User: The target is a bacterial F420-dependent oxidoreductase of the PPOX class, family TIGR03668, possibly just one domain of it.

Target sequence: MRRRAEEAHVARMATVHPRGWAHLVPIVFVLEGGVLYTSVDAKPKRTPELRRIRNIRSNPQVTVLLDHYDEAWEELWWVRLRGPARILEEGEERARAVALLREKYPQYRDMPPQGAVIAVDVEEWRGWAWRSLQ

Starting binder, an 82-residue minibinder: SKKDEVIRNTLELDEDEPYDAMMLMYIMVDTFAKEINNKDLLKLAKEIKKYLKKAGKASEKENKKMFKKFAKKALKFARKAN

What is the site like?

Expert: It spans target strands around Arg12 and Val28, loops carrying Asp41, Lys43 and Met111, and a helical stretch including Gln107 and Asp110. All structures and outcomes here are a model's predictions, unverified by experiment. Each round is compared with the parent sequence, the best design so far. The starting binder has no reliable pose, so its contacts are unknown.

User: Assess whether Tyr26→Trp, in binder helix 2, damages binding.

Expert: It doesn't; predicted binding is stable. The larger ring leaves the pose uncertain, and the parent sequence stays.

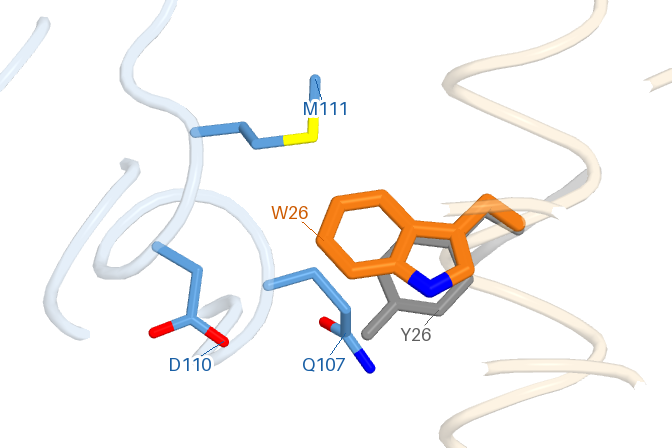
Tyr26→Trp with target Gln107, Asp110 and Met111, showing the old side chain in gray, the new in orange and target residues in blue. These views use one predicted model apiece and draw its polar contacts as dashes; the text goes by what most predictions agree on, which may be fewer bonds.

User: Should Asp16→Asn, in a binder loop, be considered a gain-of-binding variant?

Expert: No, it is predicted to be neutral. Removing this charge doesn't settle the pose, and Asp16 stays.

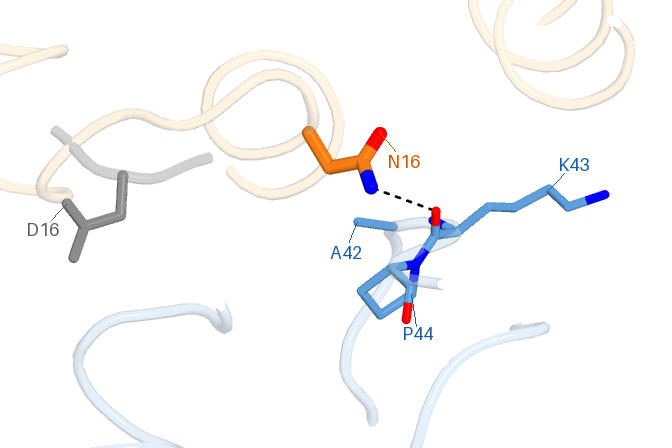
Asp16→Asn with target Ala42, Lys43 and Pro44, the old binder overlaid on the new pose.

User: How does Asp30→Leu in helix 2, with Ser59→Val in a loop, compare with the parent sequence in affinity?

Expert: It falls short in the prediction and is dropped. Both replacements make polar positions hydrophobic, but neither can be blamed individually.

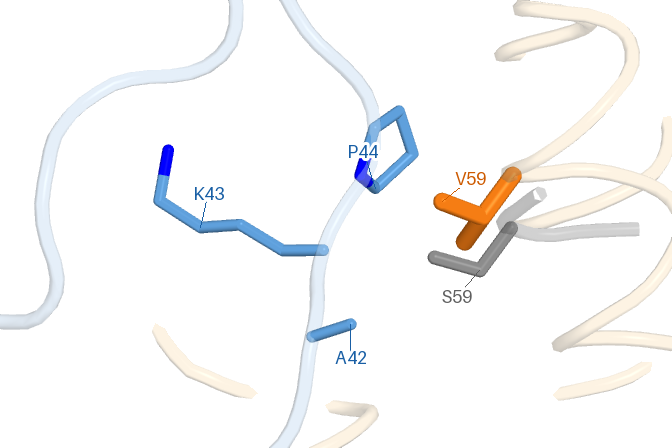
Ser59→Val with target Ala42, Lys43 and Pro44.

User: Assess whether Ile27→Phe, in helix 2, damages binding.

Expert: It does; predicted binding suffers, so Ile27 stays. A rigid ring may fit worse than a branched chain, though no dependable pose supports that.

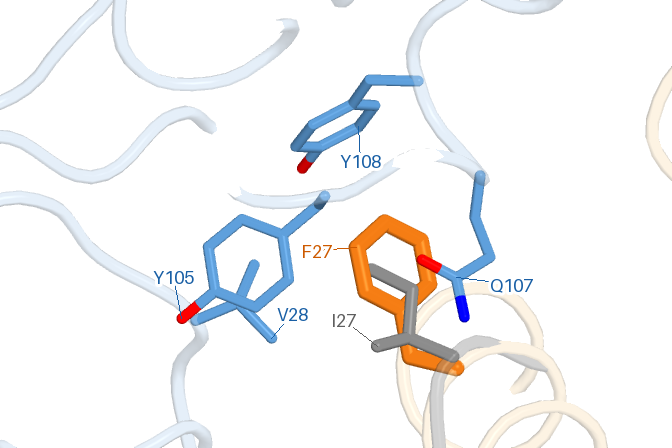
Ile27→Phe with target Val28, Tyr105, Gln107 and Tyr108.

User: Should Met23→Ser in helix 2, with Lys49→Leu in helix 3, count as gaining binding?

Expert: No, the pair is predicted to lose binding and is discarded. It removes both hydrophobic bulk and a positive charge, and either could matter.

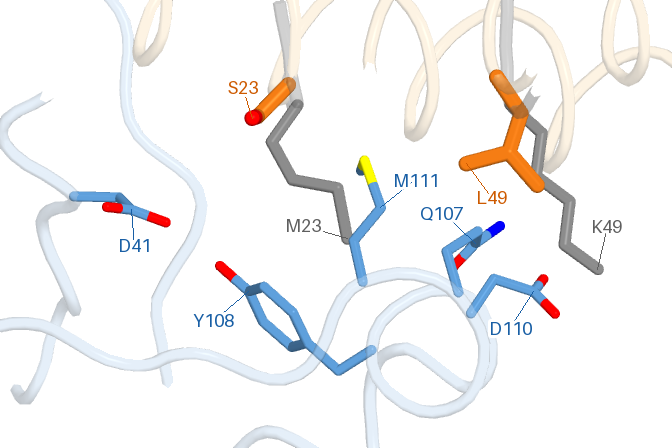
Met23→Ser and Lys49→Leu with target Asp41, Gln107, Tyr108, Asp110 and Met111.

User: How does Ile27→Tyr, with Leu52→Ala in helix 3, compare?

Expert: Its expected affinity falls below the parent sequence's, so neither is kept. Another ring at 27 accompanies a loss, but shrinking Leu52 could also be responsible.

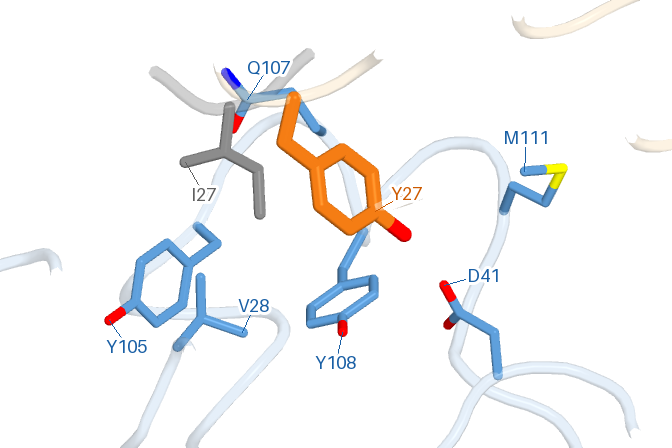
Ile27→Tyr with target Val28, Tyr105, Gln107 and Tyr108.

User: Assess whether Glu17→Trp, in a binder loop, damages binding.

Expert: It doesn't; modelled binding holds steady. The large aromatic group finds no convincing place on the target, and Glu17 stays.

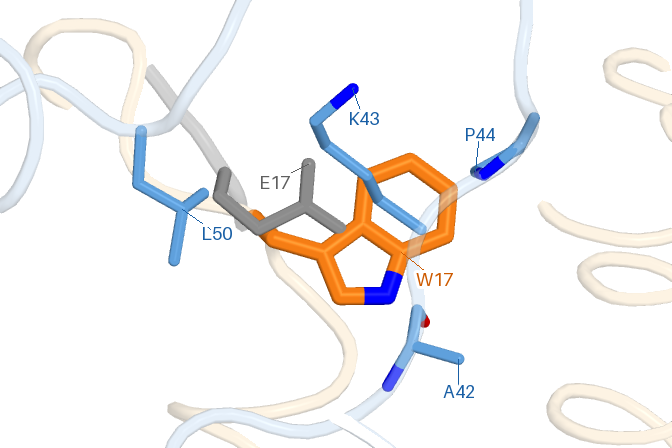
Glu17→Trp with target Ala42, Lys43, Pro44 and Leu50.

User: Is Leu24→Ile with Asp30→Glu, both in helix 2, a gain-of-binding variant?

Expert: No, the predicted effect is neutral. Both replacements preserve side-chain character, the pose remains unresolved, and neither is adopted.

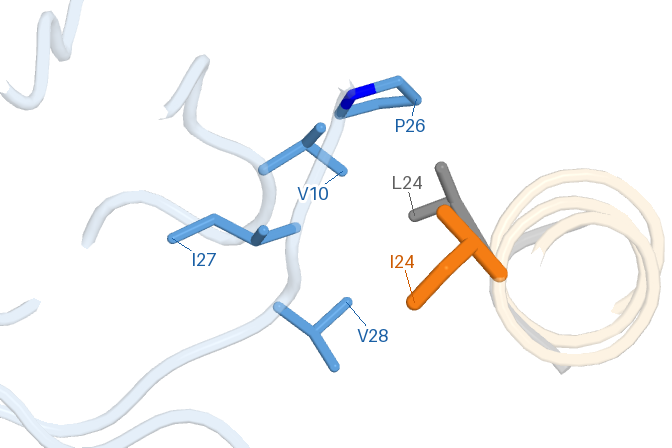
Leu24→Ile with target Val10, Pro26, Ile27 and Val28.

User: How does Gly56→Leu, in helix 3, compare in affinity?

Expert: It closely matches the parent sequence in the prediction. Adding a hydrophobic side chain doesn't anchor the binder, so Gly56 stays.

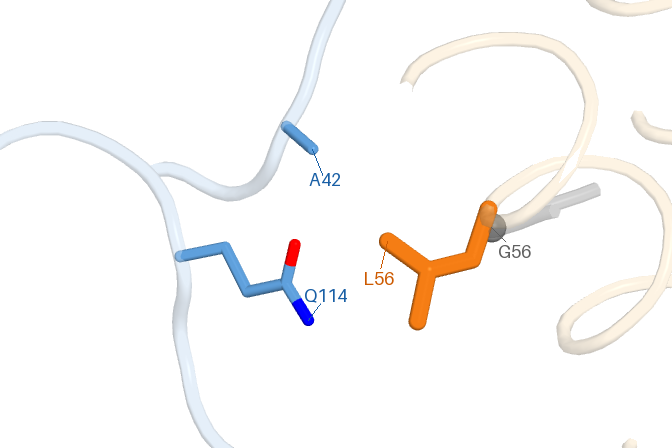
Gly56→Leu with target Ala42 and Gln114.

User: Assess whether Asp20→Asn, in helix 2, damages binding.

Expert: It doesn't; predicted binding improves, and this becomes the parent sequence. A credible pose appears, with binder Asn20 hydrogen-bonding to the backbone of target Ser39, resting against Val40 and Asp41, and bonding to Asp41 through its own backbone. The likely reason is that an amide can donate a hydrogen bond, which a charged aspartate cannot, and avoids repulsion from Asp41.

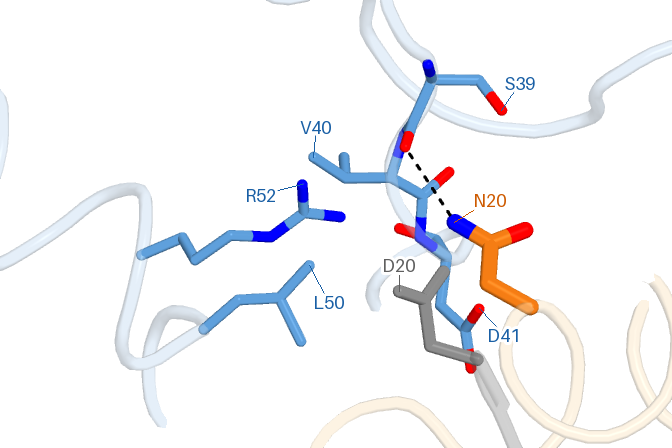
Asp20→Asn with target Ser39, Val40, Asp41, Leu50 and Arg52.

User: Binder Met23 lies against target Gln107, Tyr108 and Met111. Should Met23→Tyr be considered a gain-of-binding variant?

Expert: No, it is predicted to lose binding, and the pose becomes unreliable. Flexible methionine probably fits this patch better than a rigid ring or, to judge tentatively from the earlier pair, a small serine. Met23 stays.

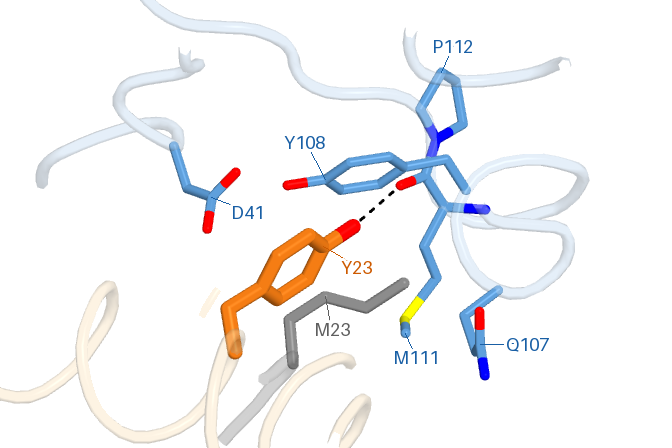
Met23→Tyr with target Asp41, Gln107, Tyr108 and Met111.

User: Binder Leu11, in helix 1, has no consistent target contact, while Asn20 holds the target's Ser39–Asp41 stretch. How does Leu11→Gln with Asn20→Asp compare?

Expert: It falls short in predicted affinity and is dropped. The pose is again uncertain, which fits losing the amide that established it, although Leu11→Gln may contribute.

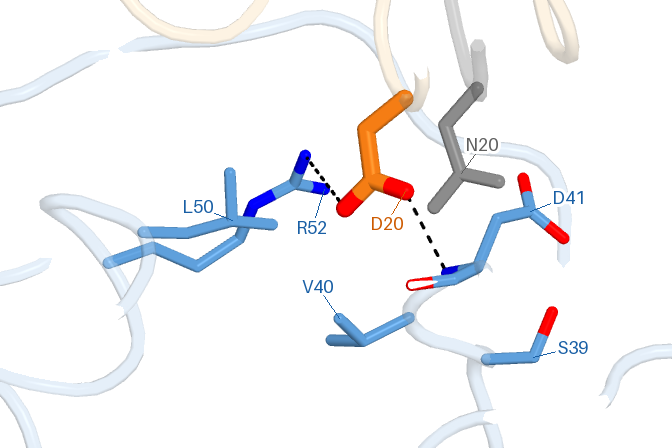
Asn20→Asp with target Ser39, Val40 and Asp41.

User: Binder Lys53, in helix 3, rests on target Met111. Assess whether Lys53→Phe damages binding.

Expert: It does; modelled binding suffers, and no clear pose remains. Phenylalanine might seem a good partner for methionine, but lysine's flexibility, or its charge near target Asp110, may matter more. Lys53 stays.

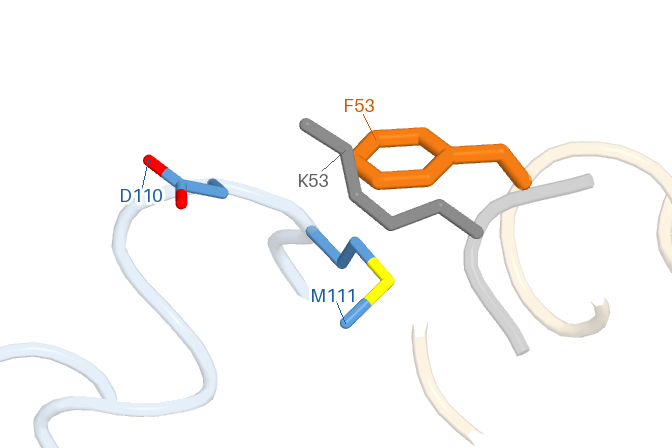
Lys53→Phe with target Asp110 and Met111.

User: Binder Lys49 packs against target Asp110 and forms a salt bridge with it. Does Lys49→Asn gain binding?

Expert: No, it loses binding in the prediction, along with a dependable pose. Short, neutral asparagine cannot form the salt bridge, which probably explains the loss. Lys49 stays.

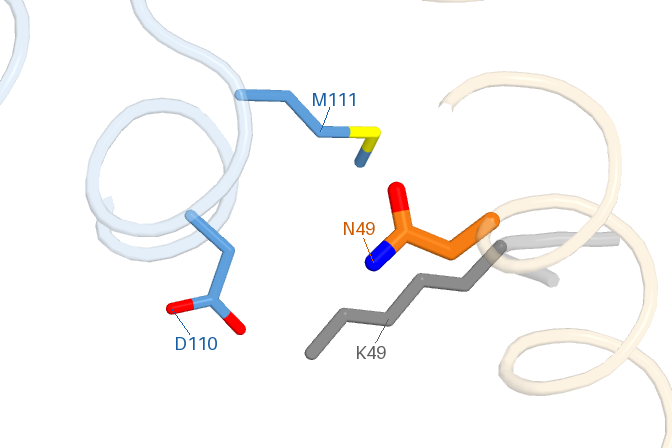
Lys49→Asn with target Asp110 and Met111, the variant overlaid on the earlier design's pose.

User: Binder Tyr26 touches target Gln107 and Met111, and Lys49 pairs with Asp110. How does Tyr26→Phe with Lys49→Tyr compare?

Expert: Its predicted affinity is lower and its pose doubtful, so it is discarded. Every variant lacking the charge at 49 has fared worse, though the missing hydroxyl at 26 could contribute here.

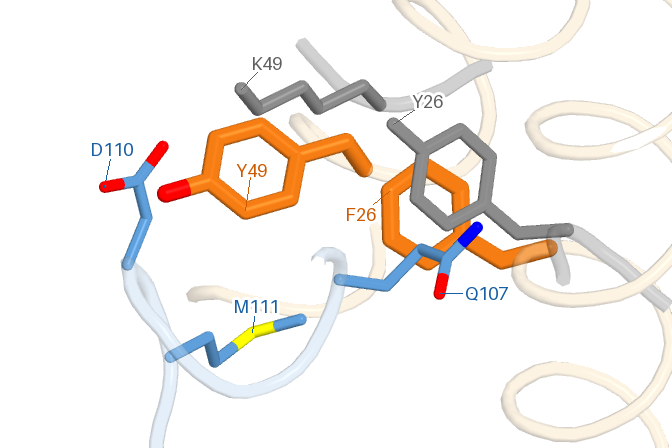
Lys49→Tyr and Tyr26→Phe with target Gln107, Asp110 and Met111.

User: Binder Glu60, in helix 4, touches and hydrogen-bonds to target Gln114. Assess whether Glu60→Asp damages binding.

Expert: It doesn't; predicted binding improves greatly, making this the parent sequence. The pose shifts, and Asp60 forms a salt bridge with target Lys43. Binder Glu5 gains a hydrogen bond to target His68, and binder Arg8 settles against target Arg12 despite their like charges. Meanwhile, binder Asp16 loses its bond to the target's Arg51 backbone, and binder Glu17 lets go of Val40 and the Asp41 backbone. The shorter acid may favor a better overall seating, so the gain need not come from the salt bridge alone.

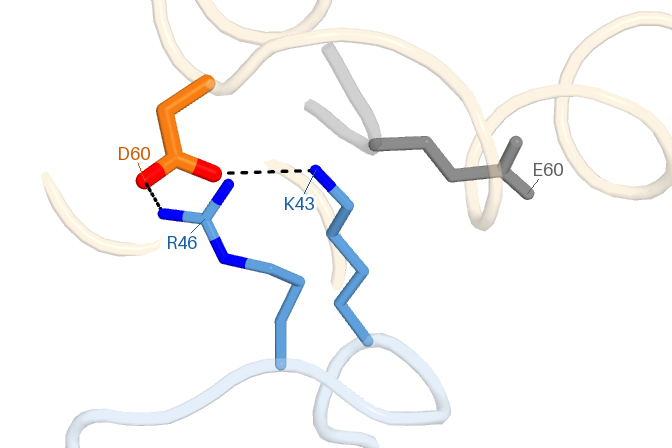
Glu60→Asp with target Lys43 and Arg46, the old binder overlaid on the new pose.

User: Binder Asn63, in helix 4, only grazes target Lys43. Should Asn63→Leu be considered a gain-of-binding variant?

Expert: No, it is predicted to lose a great deal of binding, so Asn63 stays. Leucine packs against Lys43, but binder Glu5, Arg8 and Glu12 lose contacts with target His68, Arg12 and Pro26, respectively. Closer packing here may tilt helix 1 away from the target.

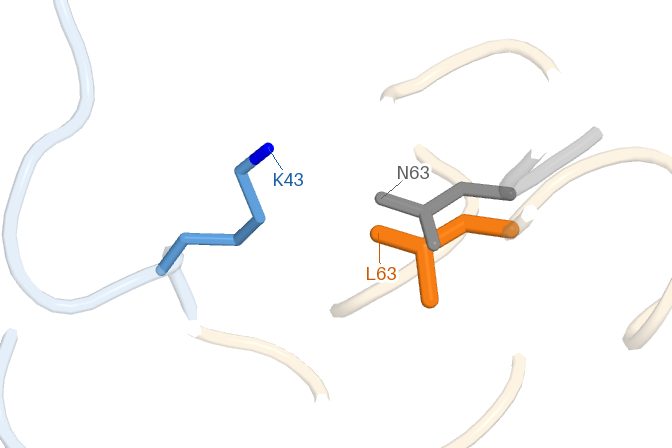
Asn63→Leu with target Lys43.

User: Binder Thr10, in helix 1, has no lasting target contact, and Met28, in helix 2, lies against target Val10. How does Thr10→Ile with Met28→Phe compare?

Expert: It outperforms the parent sequence in predicted affinity, and both replacements are kept. Ile10 also makes no regular target contact, and Phe28 still meets Val10. Binder Leu24 loses touch with target Pro26, and binder Ile27 with Tyr105. The contacts don't explain the gain. The ring might cover Val10 better, or isoleucine might firm up the binder's fold, but neither replacement is tested alone.

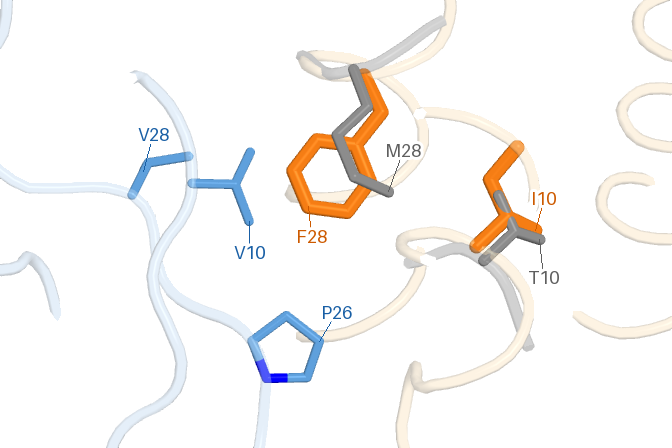
Met28→Phe and Thr10→Ile with target Val10, Pro26 and Val28.

User: Which design is best overall?

Expert: The one combining Thr10→Ile, Asp20→Asn, Met28→Phe and Glu60→Asp. It is predicted to bind far better than the start, with a confidently modelled interface.

Final sequence: SKKDEVIRNILELDEDEPYNAMMLMYIFVDTFAKEINNKDLLKLAKEIKKYLKKAGKASDKENKKMFKKFAKKALKFARKAN

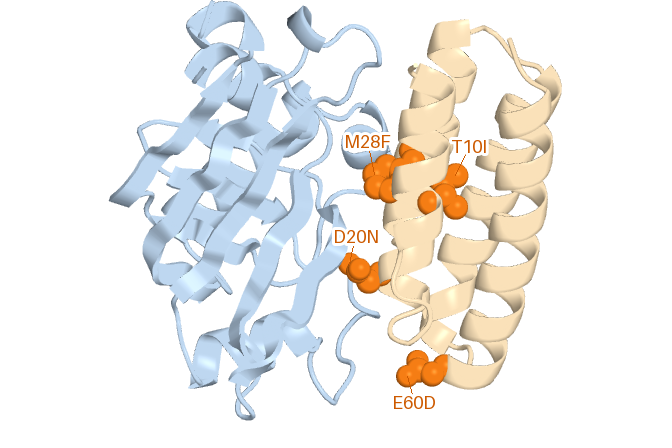
The whole final complex, with the target pale blue, the binder pale orange and side chains that differ from the start as orange spheres.

User: What does this target want from a binder?

Expert: The predictions favor a neutral amide at binder position 20, beside target Asp41. In the final pose, Asn20 bonds backbone to backbone with Asp41 and touches Leu50. They also favor complementary charges: a short acid at 60 for target Lys43, and lysine at 49 for Asp110.

Helix 2 supplies much of the packing, best served by mostly hydrophobic side chains of matching shape. Binder Met23, Tyr26 and Ile27 cover the target's Gln107, Tyr108 and Met111 patch, helped by Leu52 from helix 3. Binder Leu24 and Ile27 meet target Val28, Phe28 meets Val10, and Tyr19 lies along the target's Asp41–Lys43 loop.

Polar contacts complete the modelled interface. Binder Asp30 and Thr31 hydrogen-bond to target Gln107, Glu5 to His68 and Asp14 to His23. Binder Asn9 and Glu12 engage target Arg12, and Arg8 pairs with Asp67. Most of these positions are never varied, so their individual worth is less certain.

The predictions argue against an acid at 20, aromatic rings at 23, 27 or 53, removing the charge at 49, and leucine at 63, where a closer local contact comes with losses across the interface.